# Nanobody substitutions against a TfoX N-terminal domain-containing protein

The target was a TfoX N-terminal domain-containing protein from Verrucomicrobiota, possibly represented by a single domain.

Target sequence: MRELFATRAAVVHPFAWVIEPLENEPTLVVRSMFGGKAVYLHGRFVLYLTAKTEPWCGVLVPTLREHHASLVGDRPELREHSILGKWLYLPESAATFERDAGWLVTRVRARDPRIGIEPRQKARRANQRRPHSRKQG

Starting nanobody, numbered sequentially along the chain: EVQLVESGGGQVETGGSLRLSCQASGSVSSIRRRAWFRQRPGKEREFVATINSRTGFTTYGSSVKGRFTISRDNAKSTVYLQMNSLKPEDTAVYYCYAYRPGSESWGQGTQVTVSS

Computed backbone of the complex, before any changes:
Amino acid sequence: MRELFATRAAVVHPFAWVIEPLENEPTLVVRSMFGGKAVYLHGRFVLYLTAKTEPWCGVLVPTLREHHASLVGDRPELREHSILGKWLYLPESAATFERDAGWLVTRVRARDPRIGIEPRQKARRANQRRPHSRKQG
Amino acid sequence: EVQLVESGGGQVETGGSLRLSCQASGSVSSIRRRAWFRQRPGKEREFVATINSRTGFTTYGSSVKGRFTISRDNAKSTVYLQMNSLKPEDTAVYYCYAYRPGSESWGQGTQVTVSS
């Protein structure tokens, strides 16, 4: 836990600043996945940071479709990800990117039930099947 | 490609100030974000400060917020890190960093030593 929090060279990312407010959370885990950073808190997959070309340049929000309308209502720059349609996406190009990314992190710390999904490992043990979400990475 | 050169490191007493500079050359117009990271003795490299090259918006690591300021001079393709109220725990190699889609560049690092 502490070593993953400690802003290691592997955590170095253009959007690493987004998760700085989580640095002292004892359940924070950050893993490299598909050239981005998968962020876990309180045992849930809560954010994915990616800095490639669109639509992979910003912050992805693991969630369920039922939460899209309310989350977008709270932050209109969030949008359905064009490839991972269950997830919401805050593009780096958004006019309020830094403010909205900060808001996402405050919701994550507050255990907002609209944000986050079960990690693949945990879901596999619980029901022997992964939901229709991104593959292990 | 982008090349980055840091300068301004050195030794200073607790409570003192230093200003680091990082000049970029090459494809500088493609840079989307500039940043400073640091590596404290025995620790992993950690985020310090960043500036959005398009909007100028800045963010800081929690351990330096209120003491450090990132700024830029676009005419010189340079970003600065003004470090005030320095503490011994700020002793580190400071690296400047530039991001553009599909590419990252690092400087060679500059040593900052804060003595008691």

All structures and effects on binding described here came from computational prediction, not from laboratory measurement.

## Step 1: Val28Thr

The first substitution was at the binder's Val28, a CDR1 residue with no persistent contact with the target. Predicted binding was essentially unchanged, and the starting design remained the incumbent, the best design so far. Threonine made no lasting contact either. It resembles valine in shape but carries a hydroxyl, a difference that probably mattered little away from the interface.

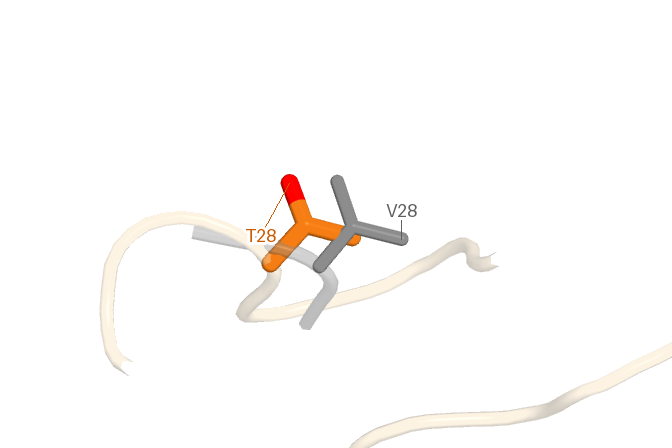
Val28Thr in close-up, with no target residue near enough to draw; in these views the old side chain is gray, the new one orange and target residues blue. In every panel, a dashed line is a polar contact in that particular model; a bond that most other predictions lack is treated as absent in the text.

## Step 2: Arg33Gln

The binder's Arg33, also in CDR1, lay against the target's Trp17 and formed a salt bridge with its Glu98. Replacing it with glutamine brought a large predicted loss, and the substitution was discarded. The variant could not be placed reliably on the target. Arginine can rest against an aromatic ring while pairing with a carboxylate, and the shorter, neutral glutamine presumably could not fill both roles.

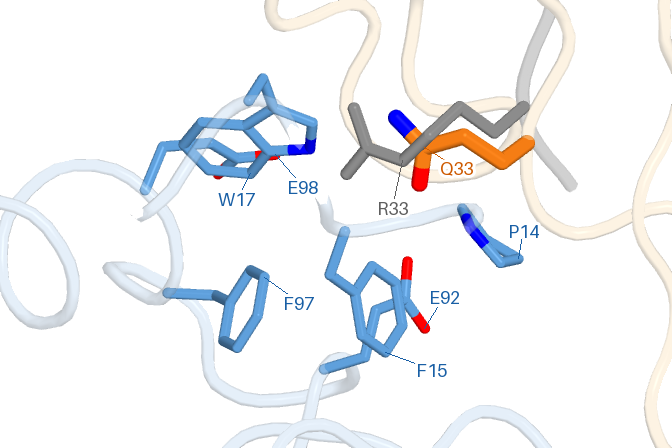
Arg33Gln beside the target's Pro14, Phe15, Trp17, Glu92, Phe97 and Glu98.

## Step 3: Gly102Tyr

In CDR3, the binder's Gly102 only grazed the target's Ala51. With tyrosine in its place, predicted affinity stayed about level, so the incumbent stood. The new ring leaned on the target's Thr53, and the binder's framework Glu44 picked up a contact with target Ala10. The loop evidently had room for a large side chain in this design, but the added contacts yielded no clear benefit.

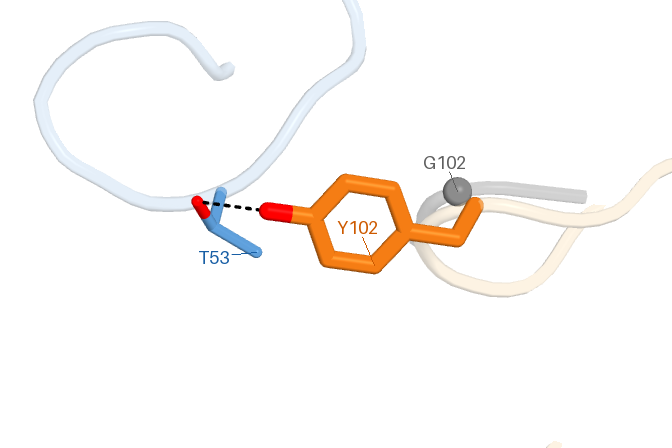
Gly102Tyr with the target's Thr53.

## Step 4: Tyr99Lys

The binder's Tyr99, in CDR3, rested against Pro14 in a target loop and Ala51 in a target strand. Predicted affinity fell sharply when it became lysine, and tyrosine was retained. No dependable binding arrangement emerged for the variant. Proline and alanine offer nonpolar surfaces that suit a flat ring, and a flexible, charged chain was probably a poor partner for them.

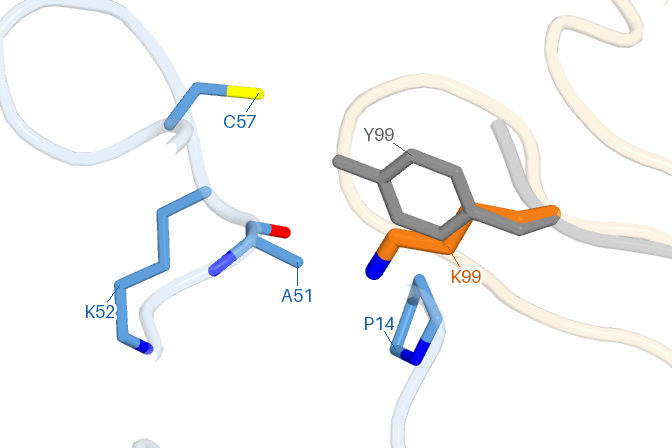
Tyr99Lys, with the variant laid onto the earlier design's pose, among the target's Pro14, Ala51, Lys52 and Cys57.

## Step 5: Tyr99Asn

The same tyrosine, in contact with the target's Pro14 and Ala51, was next exchanged for asparagine. Predicted binding was reduced, though less severely than with lysine, and the incumbent was kept. The variant's position on the target was again uncertain. Since a neutral replacement also fell short, charge was unlikely to be the whole explanation. The site appeared to favor a broad aromatic surface.

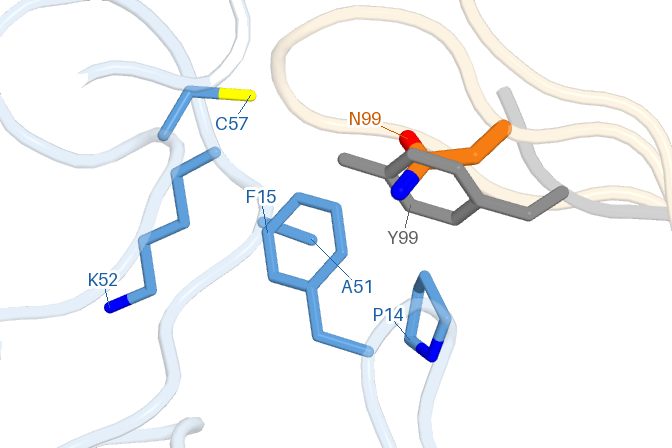
Tyr99Asn near the target's Pro14, Phe15, Ala51, Lys52 and Cys57.

## Step 6: Tyr97Asn

Another CDR3 tyrosine of the binder, Tyr97, also touched the target's Pro14. Its substitution by asparagine produced a predicted gain, and this variant became the incumbent.

Asn97 itself had no consistent contact with the target. Instead, the binder's Glu104 now met Pro14, and the backbone of its Gly102 hydrogen-bonded to the backbone of target Ala51. Removing the bulky ring may have let CDR3 settle more comfortably against the target strand. On that reading, the old side chain had touched the target while obstructing a better fit.

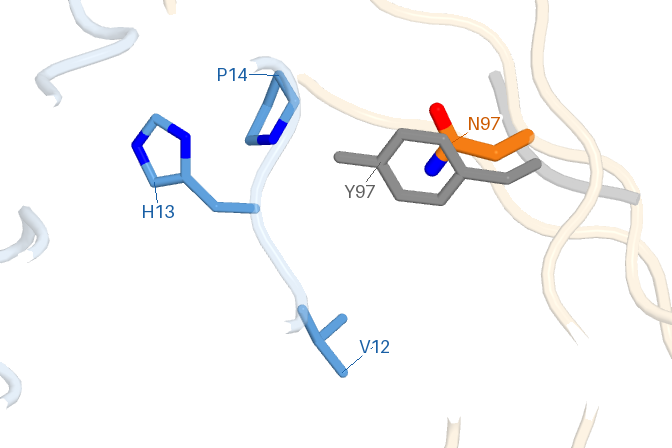
Tyr97Asn alongside the target's Val12, His13 and Pro14.

## Step 7: Val28Thr

The binder's Val28, still without a regular partner on the target, was changed to threonine in the new incumbent. Once more, predicted binding was effectively unchanged, and the substitution was not adopted. Thr28 stayed clear of the interface. A hydrogen bond involving backbone appeared between the binder's Ser62 and the target's Glu20, to no evident advantage.

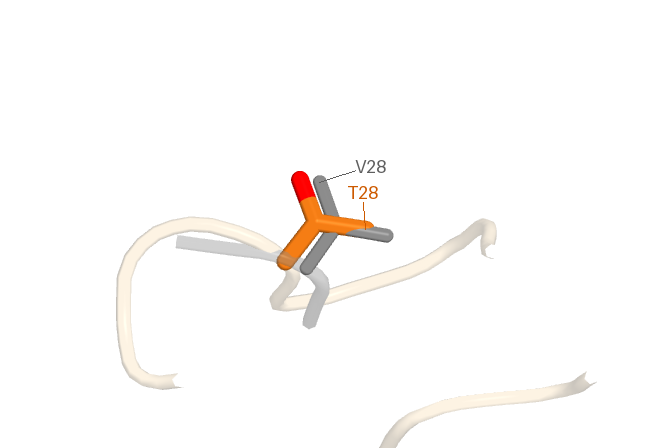
Val28Thr, with no target residue close enough to be drawn.

## Step 8: Thr50Val

The binder's Thr50, in CDR2, sat against Trp17 of a target helix. Valine at this position made predicted binding much weaker, and threonine stayed.

The contacts did not explain the loss: Val50 still touched Trp17, and the binder's Arg33 even gained a salt bridge to target Glu92. The threonine hydroxyl may have supported the binder's local structure. The same two amino acids that were interchangeable at position 28 were not so here.

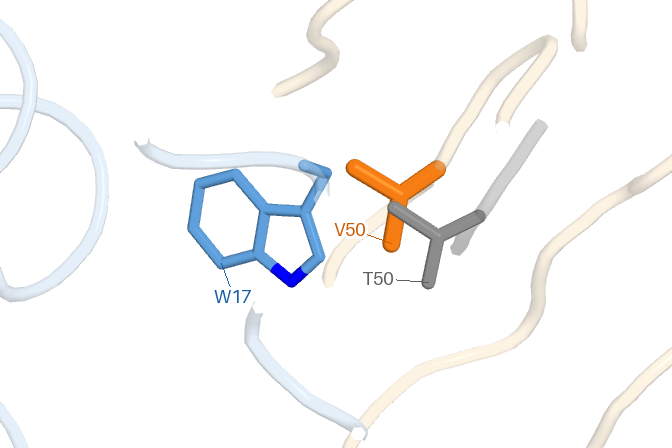
Thr50Val against the target's Trp17.

## Step 9: Thr59Phe and Tyr99Gly

This step altered both the binder's Thr59, a CDR2 residue touching target Trp17, and its Tyr99, which by now contacted target Pro14, Phe15 and Ala51. Together the substitutions gave a predicted loss, and neither was carried forward.

Phe59 reached the target's Trp17, Glu20 and Pro21, and the binder's Phe57 also met Trp17, whereas Gly99 held no stable contact. The salt bridge to target Glu92 passed from the binder's Arg32 to its Arg33. Given the earlier results at position 99, the missing ring was the likelier cause, although this pairing could not separate the two effects.

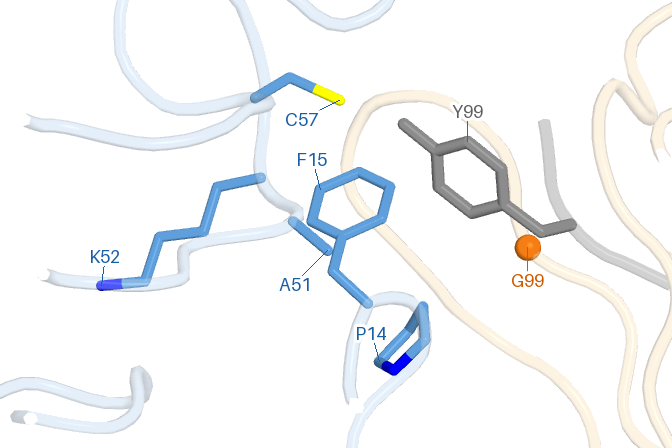
Tyr99Gly with the target's Pro14, Phe15, Ala51, Lys52 and Cys57.

## Step 10: Arg33Asn

Asparagine replaced the binder's Arg33, which still lay along target Trp17 and paired with target Glu98. Predicted binding was greatly reduced, leaving the incumbent in place. As with glutamine, no trustworthy model of the complex resulted. Both neutral amides had fared badly, suggesting that hydrogen-bonding ability could not make up for arginine's reach and positive charge.

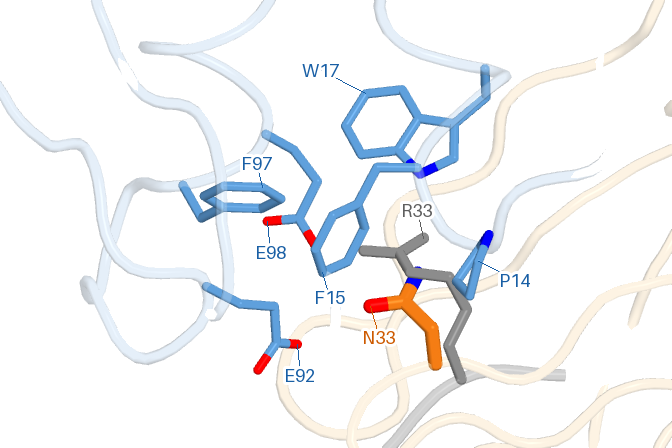
Arg33Asn amid the target's Pro14, Phe15, Trp17, Glu92, Phe97 and Glu98.

## Step 11: Ser53Ile and Asn97Tyr

Isoleucine was introduced at the binder's Ser53 in CDR2, and Asn97 in CDR3 reverted to tyrosine. Neither old residue had a sustained contact with the target. Predicted affinity fell, and the pair was set aside.

Ile53 found no partner, while Tyr97 returned to the target's Pro14. The binder's Glu104 lost its contact with that proline, and its Gly102 lost the backbone hydrogen bond to target Ala51. This mirrored step 6 and pointed to the tyrosine, though a contribution from isoleucine could not be excluded.

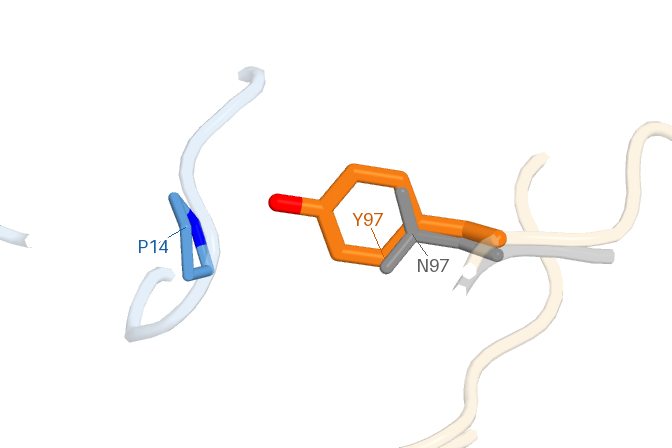
Asn97Tyr next to the target's Pro14.

## Step 12: Gly102Arg

In the incumbent, the binder's Gly102 formed backbone-to-backbone hydrogen bonds with the target's Ala51 and Lys52. Changing it to arginine caused a large predicted loss, so glycine was kept. The modelled complex was too uncertain to interpret. Glycine permits close approach and unusual backbone angles, which may have become important once the loop lay against the strand. Tyrosine had been tolerated here before that pairing formed.

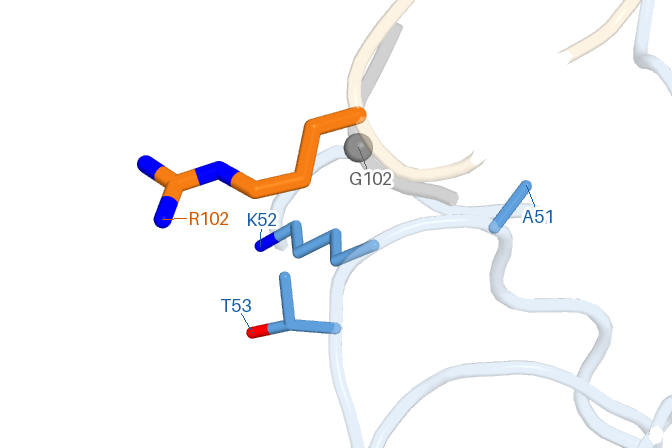
Gly102Arg by the target's Ala51, Lys52 and Thr53.

## Step 13: Phe57Ser and Tyr99Trp

The binder's Phe57 in CDR2, which leaned against target Glu98, became serine. At the same time its Tyr99, touching target Pro14, Phe15 and Ala51, became tryptophan. Predicted affinity rose markedly, and the double variant took over as the incumbent.

Ser57 hydrogen-bonded to Glu98, offering the carboxylate a polar partner in place of a nonpolar ring. Trp99 kept the tyrosine's contacts, extended to the target's Cys57 and Glu92, and formed a hydrogen bond with the backbone of Ala51. An indole plausibly suited this site because it combines a larger aromatic face with an NH donor. Neither substitution was tested alone, so the credit belonged to the pair.

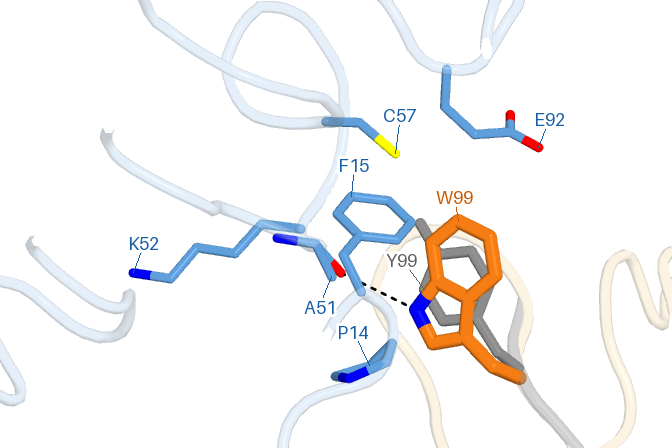
Tyr99Trp surrounded by the target's Pro14, Phe15, Ala51, Lys52, Cys57 and Glu92.

## Step 14: Asn52Gly

The binder's Asn52, in CDR2, touched the target's Glu98 and hydrogen-bonded to it. Glycine left predicted binding about the same, and the incumbent kept its asparagine.

Gly52 scarcely reached Glu98, but the binder's Thr55 took up both the contact and the hydrogen bond, which may have compensated. The binder's Gly102 bond to target Ala51 and Glu104 contact with target Pro14 also disappeared, so those interactions were apparently not indispensable in this variant.

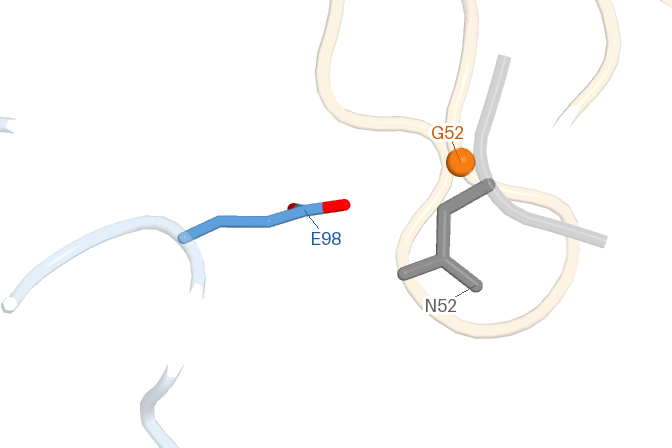
Asn52Gly with the target's Glu98.

## Step 15: Gly102Tyr

Tyrosine was tried again at the binder's Gly102, whose backbone in the incumbent was paired with target Ala51 and Lys52. This time predicted binding was far weaker, and the substitution was rejected.

The nanobody adopted a different pose, with Tyr102 touching the target's Trp17, Val18, Pro21 and Gly102 and hydrogen-bonding to the backbone of Val18. A substitution that had been neutral in step 3 was now costly. Together with the arginine result, this suggested that the repositioned CDR3 no longer had room for a large side chain.

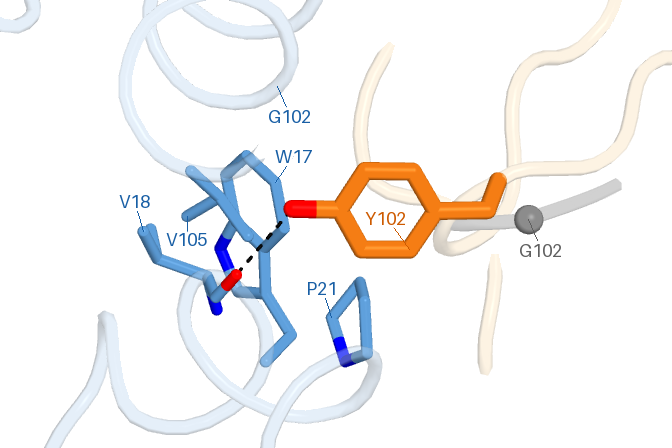
Gly102Tyr, with the old binder laid onto the new pose, near the target's Trp17, Val18, Pro21, Gly102 and Val105.

## Step 16: Thr59Phe

The binder's Thr59, still adjacent to target Trp17, was changed to phenylalanine on its own. Predicted binding was improved, and the variant became the incumbent.

Phe59 contacted both Trp17 and Glu98 of the target. Its ring probably covered more of the tryptophan than threonine could, and may have used space vacated by the binder's Phe57. The result supported blaming Tyr99Gly for the loss in step 9, although the surrounding residues had since changed.

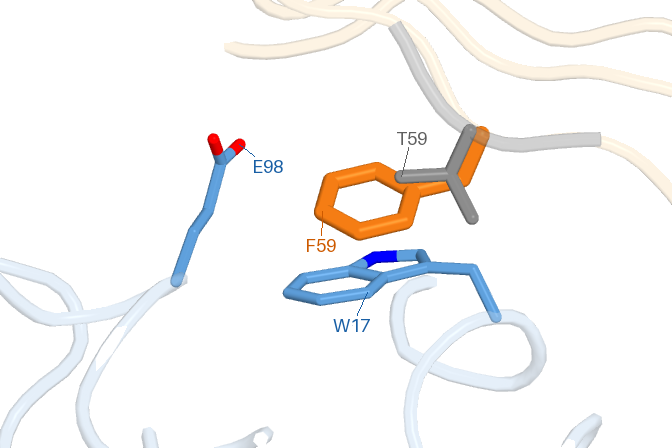
Thr59Phe with the target's Trp17 and Glu98.

## The final design

The best design overall carried Phe57Ser, Thr59Phe, Tyr97Asn and Tyr99Trp. Its predicted binding was far stronger than that of the starting nanobody, and its interface was modelled with confidence.

Final sequence: EVQLVESGGGQVETGGSLRLSCQASGSVSSIRRRAWFRQRPGKEREFVATINSRTGSTFYGSSVKGRFTISRDNAKSTVYLQMNSLKPEDTAVYYCNAWRPGSESWGQGTQVTVSS

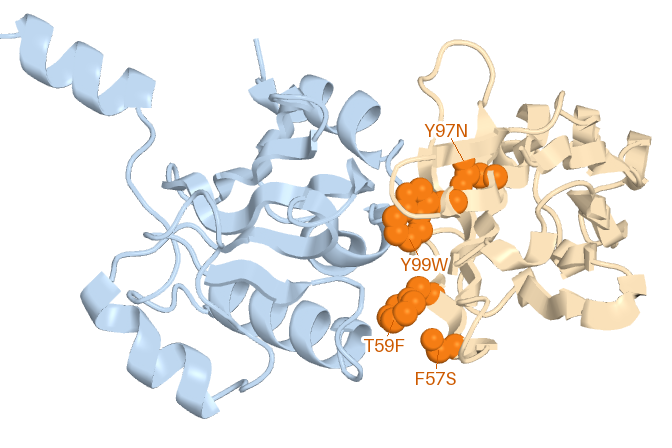
The whole final complex, with the target pale blue, the binder pale orange and the side chains that differ from the start as orange spheres.

## What this target wants from a binder

Around the target's Trp17 and Glu98, the predictions favored arginine at binder position 33, threonine at 50 and phenylalanine at 59. Serine at 57 and asparagine at 52 gave Glu98 hydrogen-bonding partners, though the serine was never assessed alone and the asparagine was replaceable.

At the target's Pro14, Phe15 and Ala51, they favored a large aromatic residue at binder position 99, with tryptophan in the best design. They also favored the smaller asparagine over tyrosine at 97, and glycine at 102, where CDR3 met the target strand.

Other modelled contacts went untested by substitution. These included the binder's Arg32 with target Glu92, Ser62 with target Glu23, Phe47 with the Trp17 helix, and Phe37, Arg45 and Trp106 with target Val12.

The predictions argued against neutral amides at binder position 33, valine at 50, small or charged residues at 99, and bulky side chains at 102 once CDR3 had paired with the target's backbone.